# Side-chain swaps in a minibinder against 5-formyltetrahydrofolate cyclo-ligase

The target was 5-formyltetrahydrofolate cyclo-ligase from Pseudomonadota, an enzyme of folate metabolism. Its site was a mostly helical surface bordered by loops, faced by two helices and the N-terminal loop of a 72-residue minibinder.

Target sequence, possibly one domain of the protein: MLDRKRLRSTMRKKRRSLSRRDQNLSAHRLLNQLCKLACFRHCKKIALYLASDGEIDPDCTIKFLWQTGKRVFLPVLHPLGENRLYFAPFHPETRLVNNRYGILEPDIDSARQVPAWSLDMVLLPLVAFDRSGGRLGMGSGYYDRTFQFVLKKNRQQPFNTNLIGLAHSFQEVEKIPVENWDVPLRYIVTEKAHIKNITKLENDKNNIGCHNPDVQ

Starting binder: MIDWANMTKREQLEFDQALYPSLGVLIKTLQQLVKEGKDDEQELLDFIGKLKRYRQRVKIAIAKLKVQVADQ

Co-folded model of the target and the binder:
Amino acid sequence: MLDRKRLRSTMRKKRRSLSRRDQNLSAHRLLNQLCKLACFRHCKKIALYLASDGEIDPDCTIKFLWQTGKRVFLPVLHPLGENRLYFAPFHPETRLVNNRYGILEPDIDSARQVPAWSLDMVLLPLVAFDRSGGRLGMGSGYYDRTFQFVLKKNRQQPFNTNLIGLAHSFQEVEKIPVENWDVPLRYIVTEKAHIKNITKLENDKNNIGCHNPDVQ
Amino acid sequence: MIDWANMTKREQLEFDQALYPSLGVLIKTLQQLVKEGKDDEQELLDFIGKLKRYRQRVKIAIAKLKVQVADQ
Repeated sequence: MLDRKRLRSTMRKKRRSLSRRDQNLSAHRLLNQLCKLACFRHCKKIALYLASDGEIDPDCTIKFLWQTGKRVFLPVLHPLGENRLYFAPFHPETRLVNNRYGILEPDIDSARQVPAWSLDMVLLPLVAFDRSGGRLGMGSGYYDRTFQFVLKKNRQQPFNTNLIGLAHSFQEVEKIPVENWDVPLRYIVTEKAHIKNITKLENDKNNIGCHNPDVQ
Repeated sequence: MIDWANMTKREQLEFDQALYPSLGVLIKTLQQLVKEGKDDEQELLDFIGKLKRYRQRVKIAIAKLKVQVADQ
């Protein structure tokens, strides 16, 4: 039986054993893996995260995105904002402030924040994953609530934002049960490889397989 | 986590010194994708051009940072 508490503890221990040099190498390799994906190269508006607790670090990717003219965003918790993440522009000069949970957020006007469905891509950290696209969700729950809401609101047309899970390669496990409430990810990307999610392909097939006949 | 607004010169140098060779590997990887014909060739060539310009800026930044760190 999958022991989620033991799995989280094991992954935390492994992440703590990484040197700063290992973390930096993984960050560079992660960028290289992401650049192999056409969806990453074509994106213009991209949300990431600031790594904590040994998460695979996207800082190299963030700097690259700035230097190649892409718009970078970070998630923002809004106290009364419908229990969802909004997304704030993030630039090298952007001030960061702690939110009520001690998580750094851009200190910018809420009028400049954007909803999740307006982004081309969202990169989010994972705790664990398997080769079939199964994954262990985040501890916060805000990513899941945000994208579950977007999926419900747009159920009549495809969700176009690419959701990409990021992890160290050592966070792979043999099997994680997929739950109905798990938001589907298009890819899981590590410093060594990427995994395309088959569930996303079946949804695309069903949409594409609907020939547009003359409805009488 | 990097505090981009408050990085020391030594921290900036260490970051860029690791980034420079990594961008070289990335450029070679994408050049191979062009040879394989798997993606839009013009889009990949444009993207590679952006990477080469970025990598040159990193090289220049490393040279400036080495002087600044040595003067401390």

All structures and effects on binding were computed, and none was checked by experiment. Each design was compared with the parent sequence, meaning the best binder up to that point.

## V25K, L26F and E43L

Together, V25K, L26F and E43L gave a large predicted loss. In the binder's first helix, V25 had made no lasting target contact, while L26 had rested against target N32 and C35. In its second helix, E43 had formed a salt bridge with target R41 and touched H42. Leucine cannot keep that charge pair, but the variant could not be placed reliably on the target, and no single swap could be blamed.

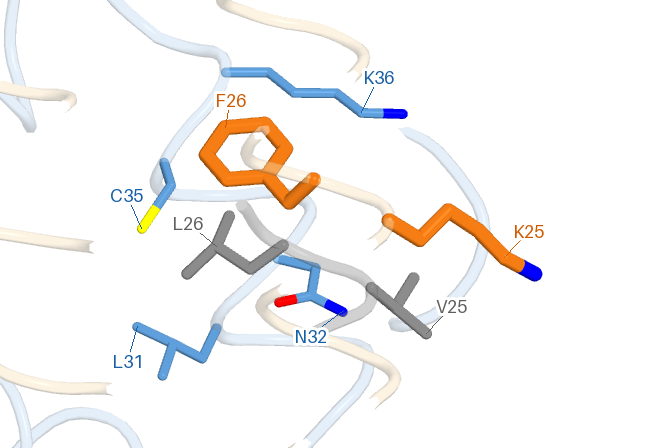
L26F and V25K near target L31, N32, C35 and K36, with old side chains gray, new ones orange and target residues blue. These views use one predicted model apiece and draw its polar contacts as dashes; a bond that most other predictions lack is treated as absent in the text.

## L44M

The L44M swap was predicted to be harmless, though no improvement, and was not kept. From the binder's second helix, methionine lay against target R41 as leucine had. Either nonpolar side chain presumably suited the hydrocarbon stretch of the arginine.

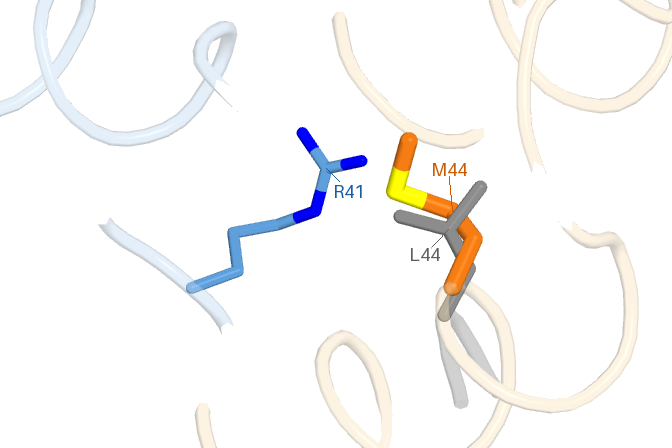
L44M beside target R41.

## F47E

With F47E, the design came out far behind in the prediction. Binder F47, in the second helix, had nestled among target C35, R41 and F64, and the variant had no dependable binding mode. Glutamate might in principle pair with arginine, but replacing a ring with a charge beside cysteine and phenylalanine probably cost much more.

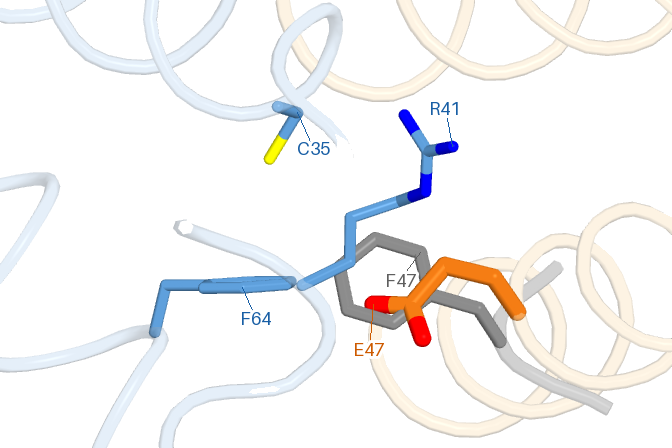
F47E among target C35, R41 and F64.

## L44H

L44H was predicted to be severely damaging. No convincing complex emerged to show what replaced the leucine's contact with target R41. Since methionine had been tolerated, the likely trouble was histidine's polarity or its rigid ring.

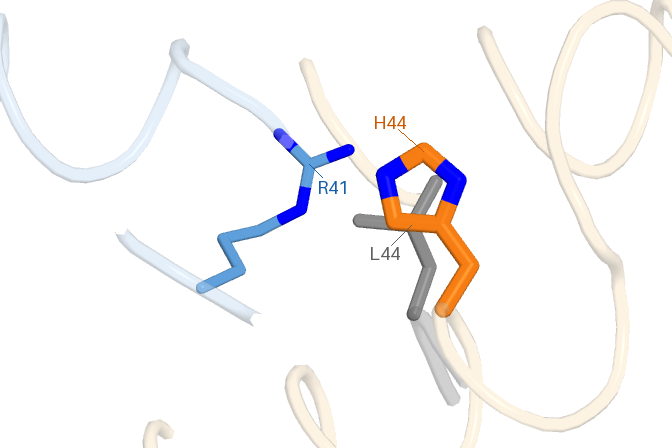
L44H next to target R41.

## F47W

A large predicted loss followed F47W, and the binder's placement became uncertain. Tryptophan is aromatic too, but it may have been too bulky for the space that phenylalanine filled between target C35, R41 and F64.

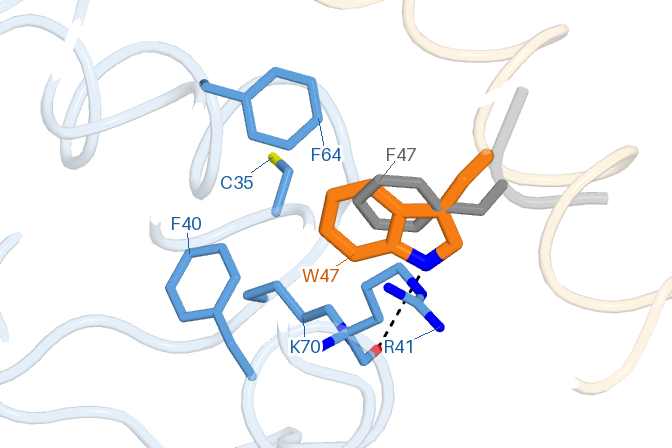
F47W with target C35, F40, R41, F64 and K70.

## L26Q

L26Q brought a large predicted gain and entered the parent sequence. Leucine had touched target N32 and C35, whereas glutamine lay against L31 and N32. Elsewhere, binder W4 picked up target F90 and P92, and binder S22 formed a hydrogen bond to target H28, although binder R57 lost its bond to the side chain of target Q67. An amide may have suited this partly polar patch, but the benefit could also have come from the wider adjustments.

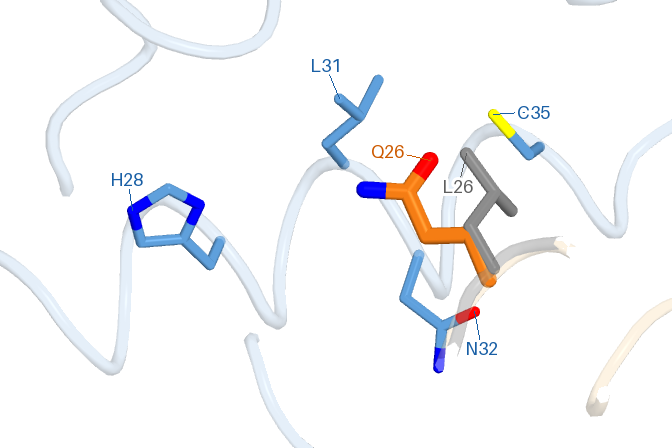
L26Q near target H28, L31, N32 and C35.

## R57D

The R57D design came out behind in the prediction. Binder R57 had reached from the second helix to hydrogen-bond with the backbone of target Q67. Aspartate, shorter and unable to donate that bond, held no steady contact. Binder L33 also parted from target K36, so the cost may not have been purely local.

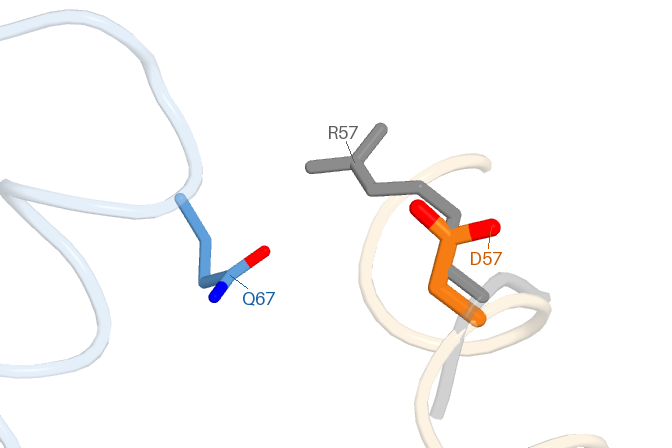
R57D beside target Q67.

## F15H, Q26K and E43D

Combining F15H, Q26K and E43D was predicted to be very harmful. Binder F15, in the first helix, had covered target C60 and K63, binder Q26 had met L31 and N32, and binder E43 had paired with R41. A more polar ring, an added positive charge or a shorter acid could each have hurt, but there was no trustworthy complex to inspect, and their effects could not be separated.

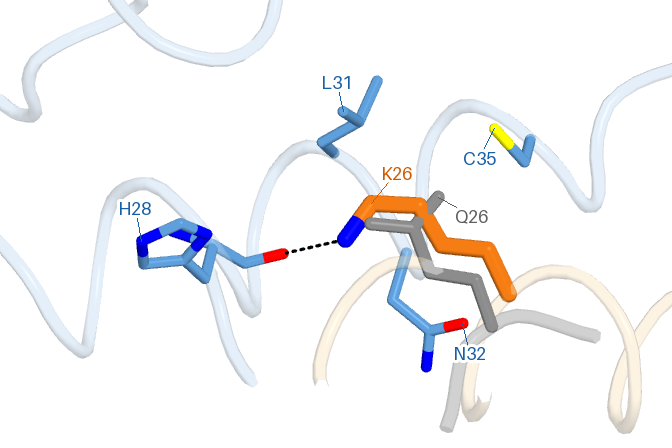
Q26K near target H28, L31, N32 and C35.

## M1S, A18P and Q26L

The set of M1S, A18P and Q26L was predicted to be advantageous, and all three were carried forward. At the binder's N terminus, methionine had leaned on target L50 and L104, while serine only grazed target A51, D57 and D59. In the first helix, proline settled against target H28, which alanine had merely brushed. The restored binder L26 traded target L31 for C35 and kept N32.

The whole binder also shifted. Its F15 left target K63 for N24 and H28, adding a backbone hydrogen bond to the latter, and its W4 lost target D59 and F90. No one swap could take the credit, so this did not show that leucine was now preferable to glutamine.

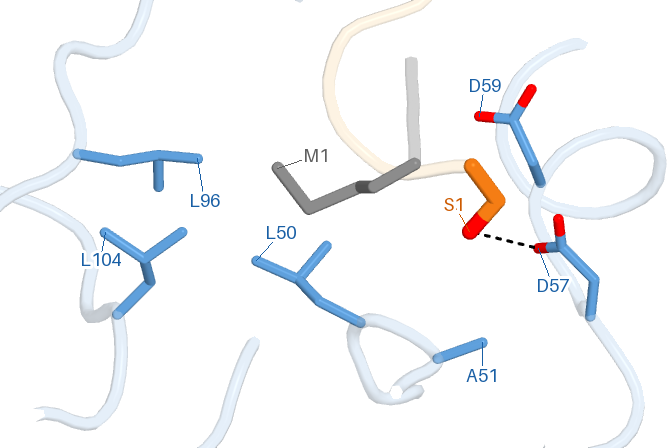
M1S with target L50, A51, D57, D59, L96 and L104.

## L51T

L51T came out ahead in the prediction and joined the parent sequence. In the binder's second helix, the smaller, more polar threonine still met target F64, so the local contact did not explain the gain. Farther away, binder W4 regained target D59 and F90, and binder A5 made a main-chain hydrogen bond with target P92, while binder F15 gave up target N24 and H28. A smaller side chain may have let the N-terminal loop seat better.

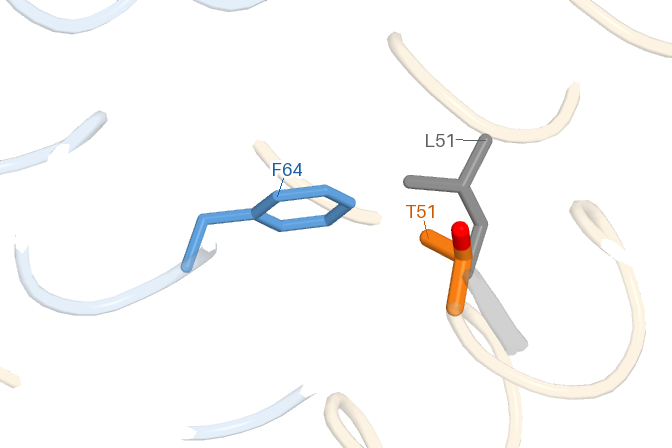
L51T beside target F64.

## F47Y

F47Y was predicted to be tolerated, without a gain, and phenylalanine stayed. Tyrosine kept the contacts with target C35, R41 and F64, although binder L30 and L33 came away from target C35 and K36, respectively. Alongside the glutamate and tryptophan results, obtained on an earlier parent sequence, this suggested a spot sized for a single six-membered ring.

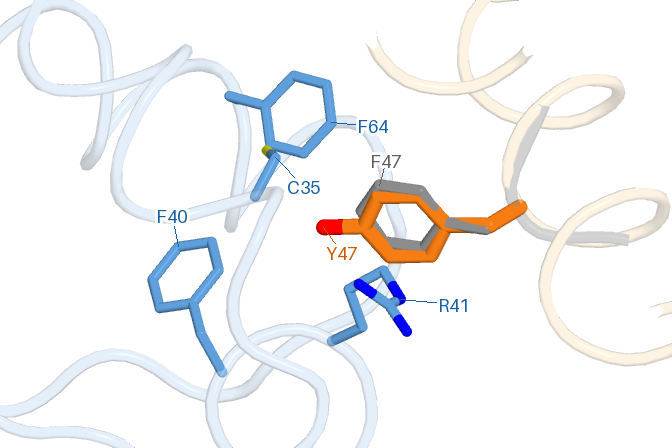
F47Y among target C35, F40, R41 and F64.

## R57Q

The prediction was essentially level for R57Q, which was not retained. Arginine had hydrogen-bonded to the backbone and side chain of target Q67, and glutamine scarcely reached that residue. Those bonds apparently contributed little in this parent sequence.

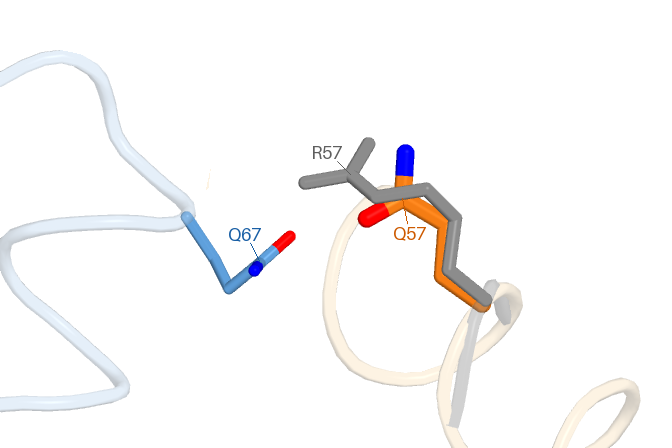
R57Q next to target Q67.

## Y54I

Y54I produced neither a predicted gain nor a loss, leaving the parent sequence unchanged. From the second helix, isoleucine preserved tyrosine's contacts with target F64 and Q67 and added T68. Binder K50 also reached target T68, while binder L26 lost target L31. Nonpolar bulk seemed sufficient here, with or without a ring.

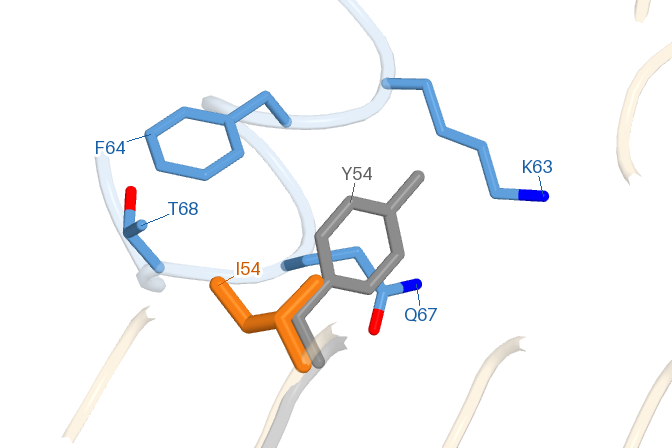
Y54I with target K63, F64, Q67 and T68.

## L30M

The L30M design came out about even in the prediction and was set aside. In the first helix, methionine kept leucine's contact with target C35 and extended to K36. The longer reach brought no evident benefit.

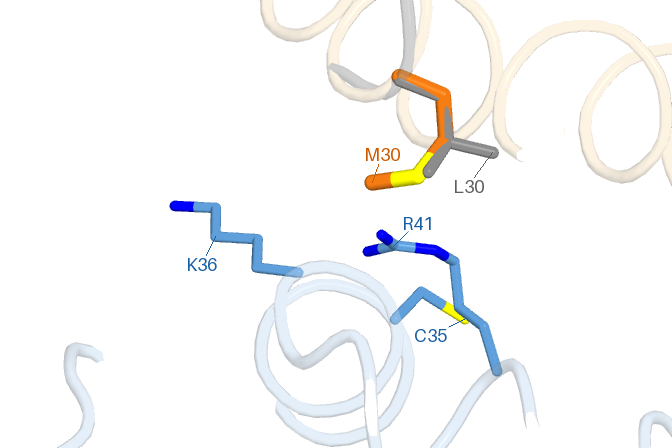
L30M near target C35, K36 and R41.

## R57D with S1, P18, L26 and T51

On this parent sequence, R57D was predicted to be harmless, but it offered no gain and was not kept. Aspartate again abandoned the hydrogen bonding to target Q67, so that loss alone could not explain the earlier setback. This time no loss of contact between binder L33 and target K36 accompanied it, and the reseated binder may have depended less on its arginine.

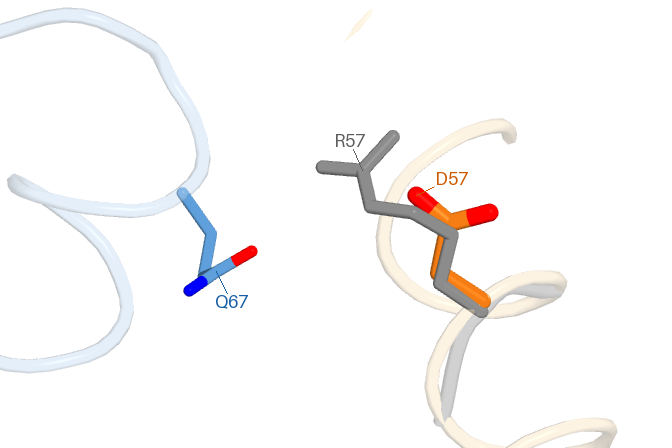
R57D alongside target Q67.

## The resulting binder

The best design overall differed from the start by M1S, A18P and L51T, with position 26 back at leucine. It came out far ahead of the starting binder in the prediction, and its interface was modeled with confidence.

Final binder: SIDWANMTKREQLEFDQPLYPSLGVLIKTLQQLVKEGKDDEQELLDFIGKTKRYRQRVKIAIAKLKVQVADQ

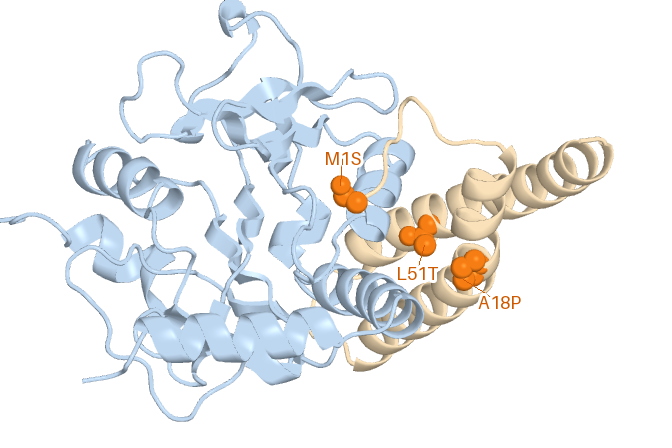
The whole final complex, with the target pale blue, the binder pale orange and side chains that differ from the start as orange spheres.

## What this target wants from a binder

The predictions favored a closely fitted nonpolar center around target C35, F64 and the stalk of R41. On the binder, that meant phenylalanine or tyrosine at 47, leucine or methionine at 44, and threonine over leucine at 51. Binder D39 and E43 paired with the charge of target R41, though neither was tested alone.

Along the first helix, binder P18, L19 and S22 gathered at target H28, and binder F15 covered target C60. Glutamine at 26 was strongly favored in the starting context, yet the best design held leucine. Every predicted gain also rearranged the contacts of binder W4, which ended among target D59, K63, W66, F90 and P92, so swaps were best judged across the whole interface.

Binder positions 30 and 54 accepted the nonpolar alternatives tried, and arginine at 57 mattered only in an earlier context. The predictions argued most clearly against glutamate or an oversized ring at 47, and against histidine at 44.